# Fitting a nanobody to a ribbon-helix-helix protein

How can a binder cover oily side chains without stranding the charges beside them? That is the problem at this site on a ribbon-helix-helix domain-containing protein from Bacillota, where a long loop mixes hydrophobic, acidic and basic residues next to strands and helices.

The target, possibly one domain of the full protein: MNEEKKEWSVKISLFYREYQELKDIAYELDISVKKLVNKSIKYALKDYKENKSIKRSDKILFLEDDKLKVYSFKIKEKHYEKLKKISDKVDMNVKELVRCILSQYPSFVQQSEERLLEDIWRI

The starting nanobody: QVQLQESGGGLVQAGGSLRLSCAASGTILRDNATGWYRQAPGKERELVASILPGDITGYADSVKGRFTISRDNAKNTVYLQMNSLKPEDTAVYYCAVIVVDESNPGSSKTYWGQGTQVTVSS

A model of the two together, with the target as the first chain:
Amino acid sequence: MNEEKKEWSVKISLFYREYQELKDIAYELDISVKKLVNKSIKYALKDYKENKSIKRSDKILFLEDDKLKVYSFKIKEKHYEKLKKISDKVDMNVKELVRCILSQYPSFVQQSEERLLEDIWRI
Amino acid sequence: QVQLQESGGGLVQAGGSLRLSCAASGTILRDNATGWYRQAPGKERELVASILPGDITGYADSVKGRFTISRDNAKNTVYLQMNSLKPEDTAVYYCAVIVVDESNPGSSKTYWGQGTQVTVSS
Repeated sequence: MNEEKKEWSVKISLFYREYQELKDIAYELDISVKKLVNKSIKYALKDYKENKSIKRSDKILFLEDDKLKVYSFKIKEKHYEKLKKISDKVDMNVKELVRCILSQYPSFVQQSEERLLEDIWRI
Repeated sequence: QVQLQESGGGLVQAGGSLRLSCAASGTILRDNATGWYRQAPGKERELVASILPGDITGYADSVKGRFTISRDNAKNTVYLQMNSLKPEDTAVYYCAVIVVDESNPGSSKTYWGQGTQVTVSS
């Protein structure tokens, strides 16, 4: 019997401070890091569909006094498939696309989710 | 083991351009963080540009718009294109790479090149 894989594991090198930022945003939004990553990919895929580009941070991130570590993230199958199609058109693999997305889109998710929460409580 | 070789330095007039190269052996730059540092006489070493996996690039304010970092994965080489050079860009330029230690996953190591001299005359 064919068993459809629902999630893919992607290994990404991040500085410890970058991973801590993911955890801090997830904590503030009361969601898991996994959910934050998948929402970040969703936002990035929407940008690609509309603008044929994915935003990335231009901040200097080479942190000599920090540790570069490999972190594993589980990606929904539907997101992975869309990223794979993009990787066939650009000089980046899925791992690199996710790395690029994680440099910018978690803050976009935070901004968007905080705005929705404010709107709910205003009622 | 991991070795980095800088090249492309030299003497250039103000307003000119140079392209620095950092060729690596013993590691794959595509998977690692690479930075260009510079150190002028009597000054502390400063990070001027960085490139991370996923082509995430960053620049010090003093070089933004003039310098461009890039990576050629086929040649395992990182470049620093330096345009509109000024006398204050005169320094020894070093590349550095931070490599994840696979045998000790909670740590990483930083490797440095020997440096290449850039001199910008007025």

Numbering runs sequentially along each chain and follows no antibody scheme. All structures and changes in binding here come from computation, not experiment. Every mutation is in the binder and is made on the template, the best design so far.

## Trial 1: A33V and I98F

Problem: Binder A33 in CDR1 rests against target F15 and F62, and I98 in CDR3 contacts both, plus L68. What happens when the two grow larger?

Solution: The pair is predicted to be very harmful, and no reliable complex emerges. The hydrophobic cluster may lack room, though neither mutation can be blamed individually.

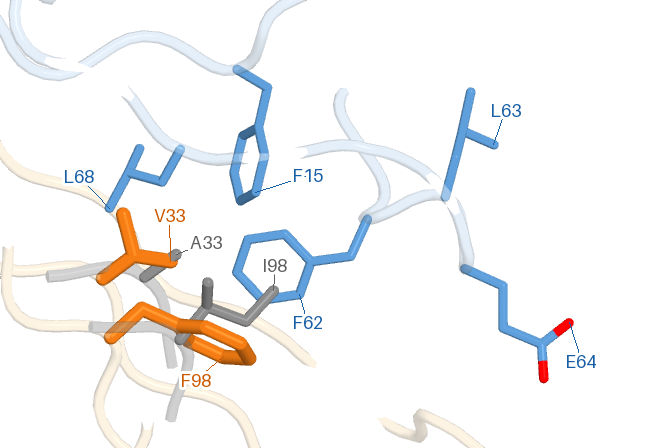
I98F and A33V near target F15, F62 and L68, with old side chains gray, new ones orange and target residues blue. Dashes in these pictures mark polar contacts in a single prediction; the discussion ignores those that don't recur across predictions.

## Trial 2: T110P

Problem: Binder T110 in CDR3 only grazes target E64. How does proline fare here?

Solution: It comes out far behind in the prediction, with no dependable binding position. Proline restricts the backbone, but the contacts do not explain why this template takes it so poorly.

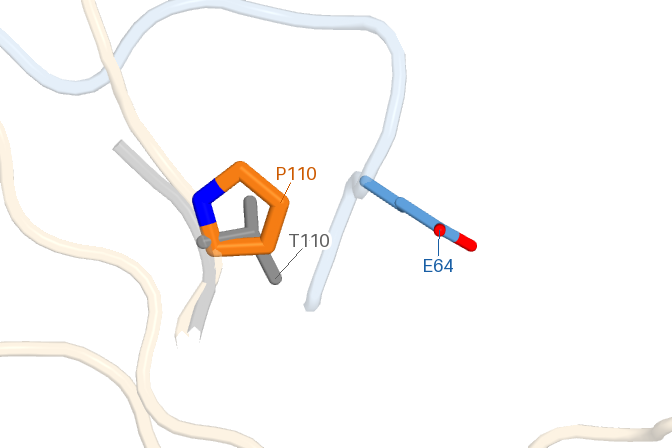
T110P, overlaid on the earlier design's pose, near target E64.

## Trial 3: L52F

Problem: Binder L52 in CDR2 lies against target L61 and R99. What does an aromatic ring do in its place?

Solution: The variant is predicted to bind much worse, and its placement is uncertain. A broad, rigid ring probably fits this spot less well than leucine.

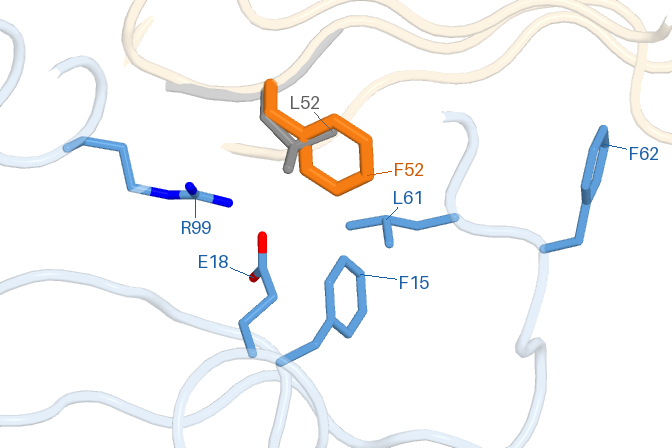
L52F amid target F15, L61, F62 and R99.

## Trial 4: R30K

Problem: Binder R30 in CDR1 leans on target E96 and forms a salt bridge with it. Can lysine stand in?

Solution: The predicted effect is strongly negative, leaving no trustworthy pose. Positive charge alone seems insufficient, perhaps because arginine's longer reach and flat guanidinium group suit the carboxylate better.

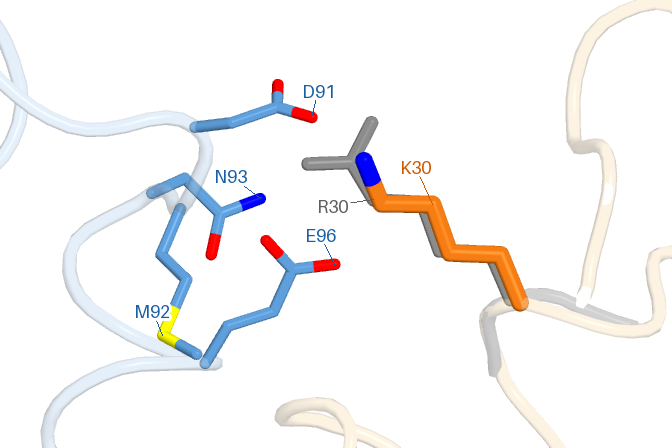
R30K near target N93 and E96.

## Trial 5: N104D

Problem: Binder N104 in CDR3 has no lasting contact with the target. Does a negative charge here matter?

Solution: N104D comes out ahead in the prediction and becomes the template. D104 makes no steady contact either. Binder Y37 and I98 gain target L63, while A33, Y37 and S50 lose their packing on target F62, and binder D31 nears the like-charged target E96. These shifts do not readily explain the gain, which may be indirect.

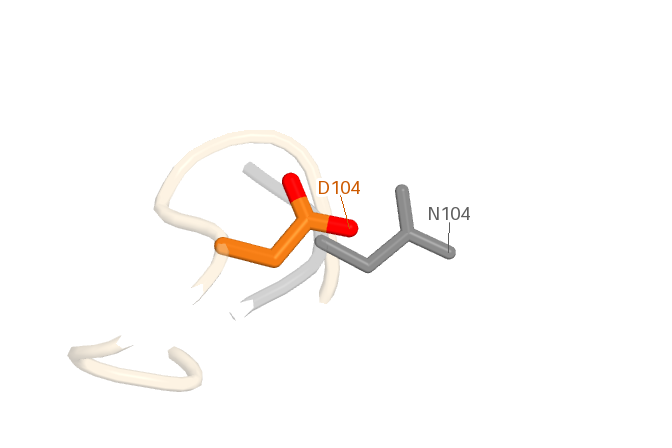
N104D, with no target residue close enough to draw.

## Trial 6: G58S

Problem: Binder G58 in CDR2 shares a backbone-to-backbone hydrogen bond with target I60. What follows from adding a small polar side chain?

Solution: Serine is predicted to bind worse. It packs against target I60 and hydrogen-bonds to the backbone of K59, but the original backbone pairing is gone. That loss may outweigh the new contacts, even though binder D31 no longer sits close to target E96.

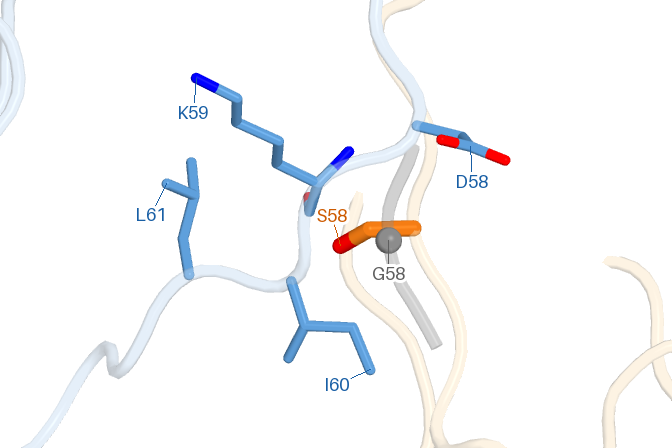
G58S beside target K59 and I60.

## Trial 7: T57A and Y59V

Problem: In CDR2, binder T57 brushes target residues S57 through I60, and Y59 skims target L61. What if both shrink?

Solution: The predicted effect is positive, and both mutations join the template. A57 and V59 still touch the target only lightly. However, binder A33 and Y37 regain target F62, S50 hydrogen-bonds to the backbone of target L61, and D31's close approach to target E96 disappears. Binder Y37 and L47 give up target L63. Together, the smaller side chains may let the target loop settle better.

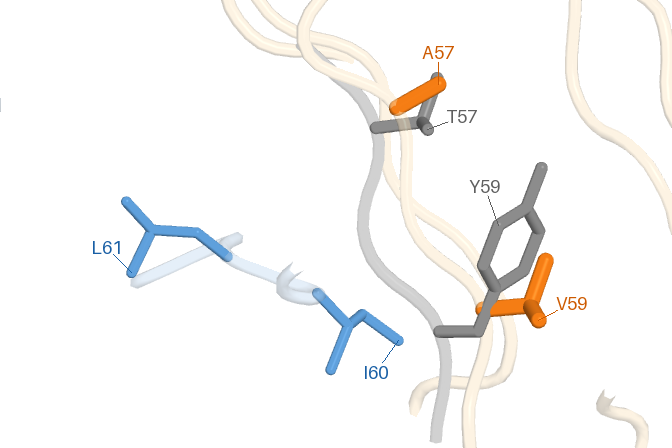
T57A and Y59V near target I60 and L61.

## Trial 8: L52Y and S108W

Problem: Binder L52 now packs against target L61. S108 in CDR3 touches target L68 and hydrogen-bonds to its backbone. How do aromatics fare at both positions?

Solution: This variant falls far behind in the prediction and cannot be placed with confidence. Tyrosine may share phenylalanine's difficulty at 52, and tryptophan removes serine's hydroxyl, but their effects cannot be separated.

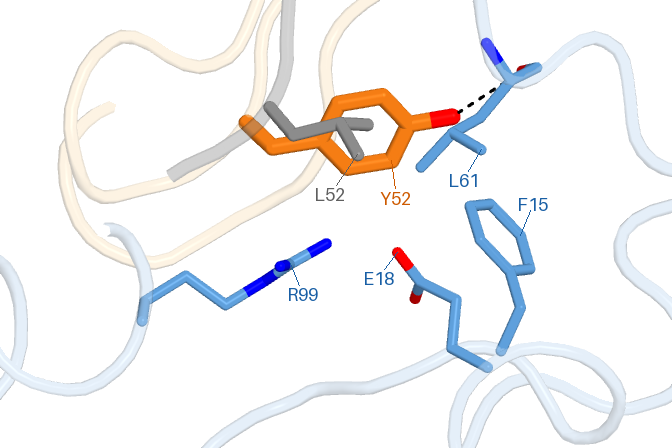
L52Y among target F15, E18, L61 and R99.

## Trial 9: G35L and L52Y

Problem: Binder G35 in CDR1 makes glancing contact with target F62, while L52 rests on target L61. What comes of enlarging both?

Solution: Predicted binding is much worse. L35 reaches target F62, and Y52 packs against target F15, L61 and F62, hydrogen-bonding to the backbone of the latter two. Yet binder A33 and Y37 lose F62, and S50 loses its bond to L61. The newcomers seem to displace better-fitting contacts.

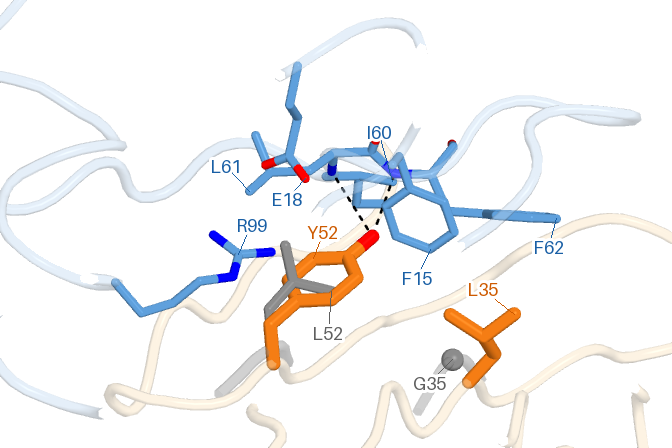
L52Y and G35L around target F15, L61 and F62.

## Trial 10: G35F and T110V

Problem: Binder G35 and T110 lie just within reach of target F62 and E64, respectively. What do hydrophobic replacements do?

Solution: They are predicted to be harmful. Both pack against target L63, as do binder Y37 and W112, and Y37 also bonds to its backbone. Meanwhile binder A33, Y37 and A96 lose target F62. Bulk at 35 may crowd that ring, although neither trial there changes glycine alone.

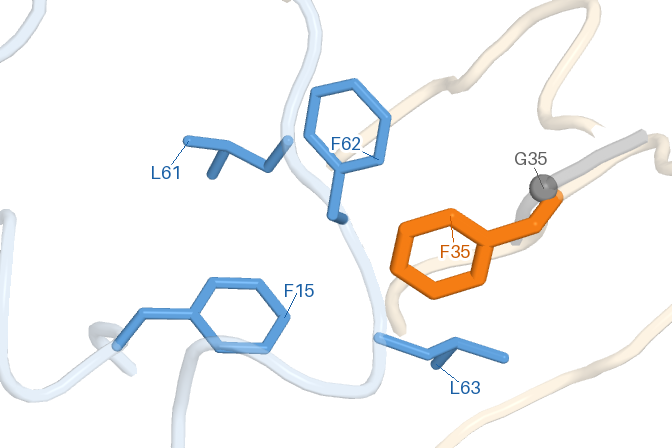
G35F near target F62 and L63.

## Trial 11: T34A and L52I

Problem: Binder T34 in CDR1 scarcely meets target F62, and L52 contacts target L61. How does trimming one and moving the other's branch point turn out?

Solution: The pair comes out behind in the prediction. A34 grazes target L63, I52 packs on target L61 and R99, and binder Y37 bonds to the backbone of target E64. The cost may lie in binder A33 and Y37 leaving target F62 and D55 leaving target M92. Either mutation could be responsible.

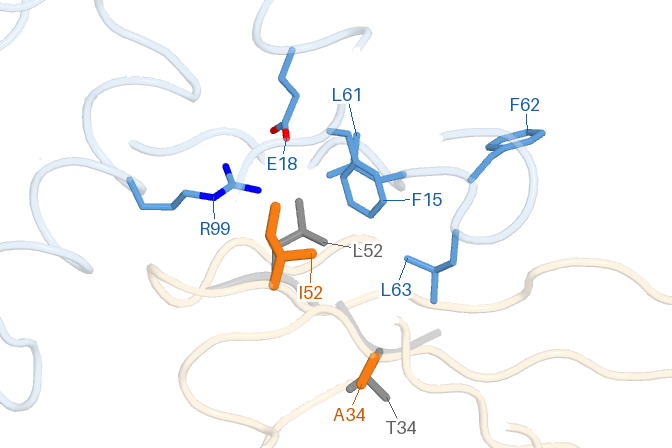
L52I and T34A near target L61, F62, L63 and R99.

## Trial 12: S107T and T110P

Problem: In CDR3, binder S107 lightly touches target L68, and T110 does the same with target E64. What happens with threonine at 107 and proline at 110 on the current template?

Solution: The variant is predicted to bind better, so both mutations carry forward. T107 has no steady target contact, but P110 packs against target E64, and binder D101 gains a backbone-to-backbone hydrogen bond with target L68. The pair may hold CDR3 in a suitable shape. Since T110P alone fared badly in trial 2, its effect evidently depends on T107, the intervening mutations, or both.

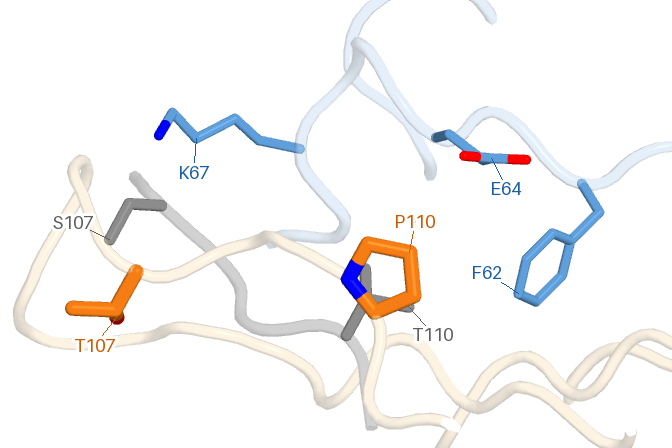
T110P and S107T with target F62, E64 and K67.

## Trial 13: P110V

Problem: Binder P110 sits against target E64. Can valine, of similar size, do the same job?

Solution: The predicted effect is negative. V110 still packs on E64, but binder D101 loses its backbone bond to target L68, V100 leaves target K69, and D31 loses a salt bridge with target K95. In this template, proline's value probably lies in shaping the loop.

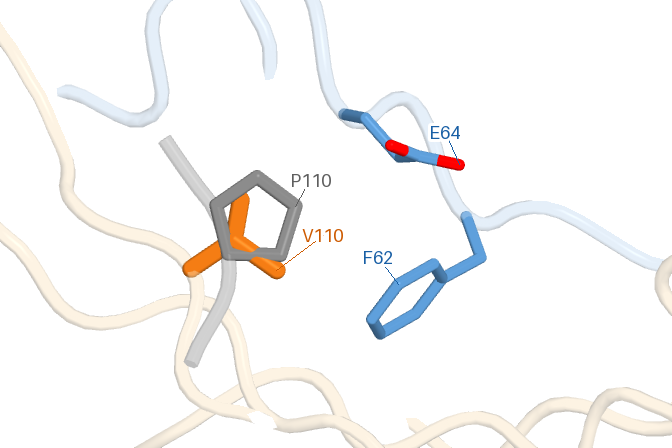
P110V near target F62 and E64.

## Trial 14: R30E

Problem: Binder R30 still packs against target E96 and pairs with its charge. What does reversing the binder's charge do?

Solution: R30E is predicted to be very harmful, and no convincing complex forms. Glutamate would face another acid. Together with the lysine result, this suggests that the position needs both arginine's charge and its shape.

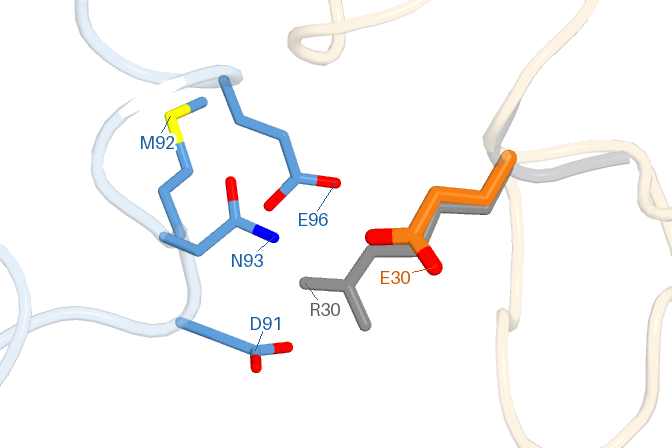
R30E, superimposed on the earlier design's pose, near target N93 and E96.

## Trial 15: T34Y and A96Y

Problem: Binder T34 is at the fringe of target F62, and A96 in CDR3 packs directly against it. What if both become tyrosine?

Solution: The design lands far behind in the prediction. Y34 finds no steady partner, Y96 only brushes target L63, and binder Y37 loses target F62 and E64. New contacts from binder L52, G54 and R71 to target F15, R56 and E96, respectively, do not compensate. The added bulk probably disrupts the seat for F62.

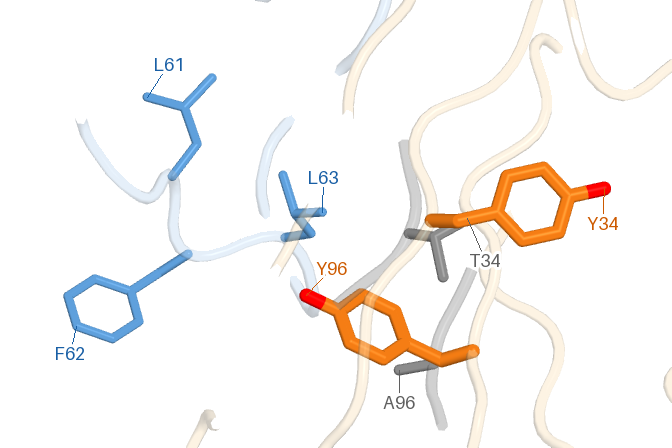
A96Y and T34Y near target L61, F62 and L63.

## Trial 16: L52T and I98R

Problem: Binder L52 contacts target L61 and R99, while I98 nestles among target F15, F62 and L68. How do polar replacements fare?

Solution: They are predicted to bind far worse, with no well-defined pose. Threonine offers less hydrophobic surface, and arginine would bring a charge into an oily cluster. Either could account for the result.

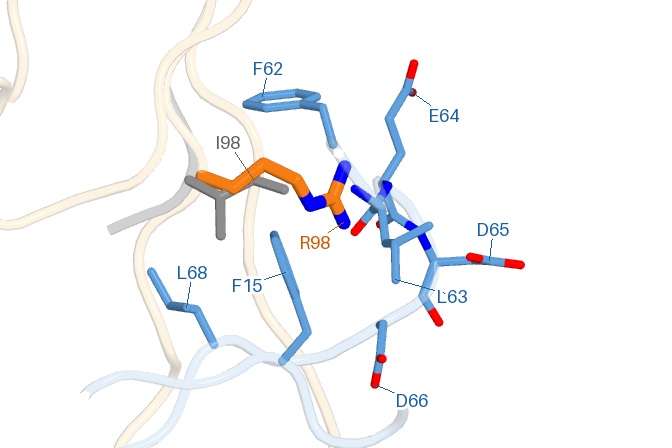
I98R, overlaid on the earlier design's pose, near target F15, F62 and L68.

## The resulting design

The best design comes from trial 12 and carries T57A, Y59V, N104D, S107T and T110P. It is predicted to bind far better than the start, with a confidently modelled interface.

Its sequence: QVQLQESGGGLVQAGGSLRLSCAASGTILRDNATGWYRQAPGKERELVASILPGDIAGVADSVKGRFTISRDNAKNTVYLQMNSLKPEDTAVYYCAVIVVDESDPGTSKPYWGQGTQVTVSS

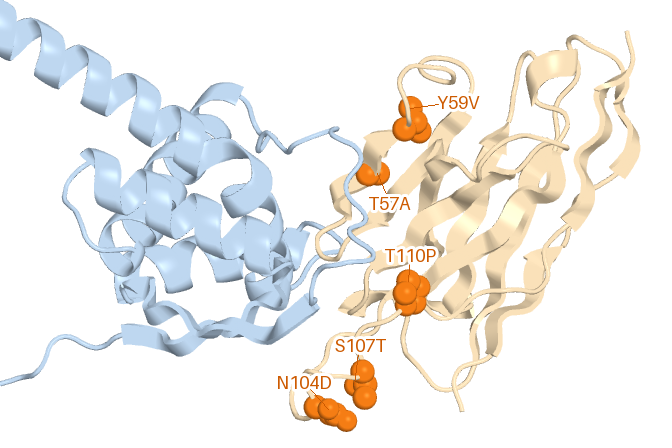
The whole final complex, with the target pale blue, the binder pale orange and side chains that differ from the start as orange spheres.

## What this target wants from a binder

The predictions favor a close-fitting hydrophobic seat for target F62, built from binder A33, Y37, L47, A96 and I98, with A33 and I98 also covering target F15. They favor keeping glycine at binder 35, alanine at 33 and 96, and isoleucine at 98, although these positions were changed only in paired mutations. Leucine at binder 52, against target L61 and R99, is preferred over every variant tried.

Around this core, the modelled interface pairs binder R30 with target E96, D31 with target K95, and R45 and Y37 with target E64. Binder S50, G58 and D101 supply hydrogen bonds to the target loop's backbone. At the edges, the predictions favor the smaller A57 and V59 together, aspartate at 104, and P110 in the company of T107 and the other retained mutations.

They disfavor added bulk around target F62, an aromatic ring at binder 52, lysine or glutamate at 30, and serine at 58. New contacts appear to be worth little when they displace ones that already fit.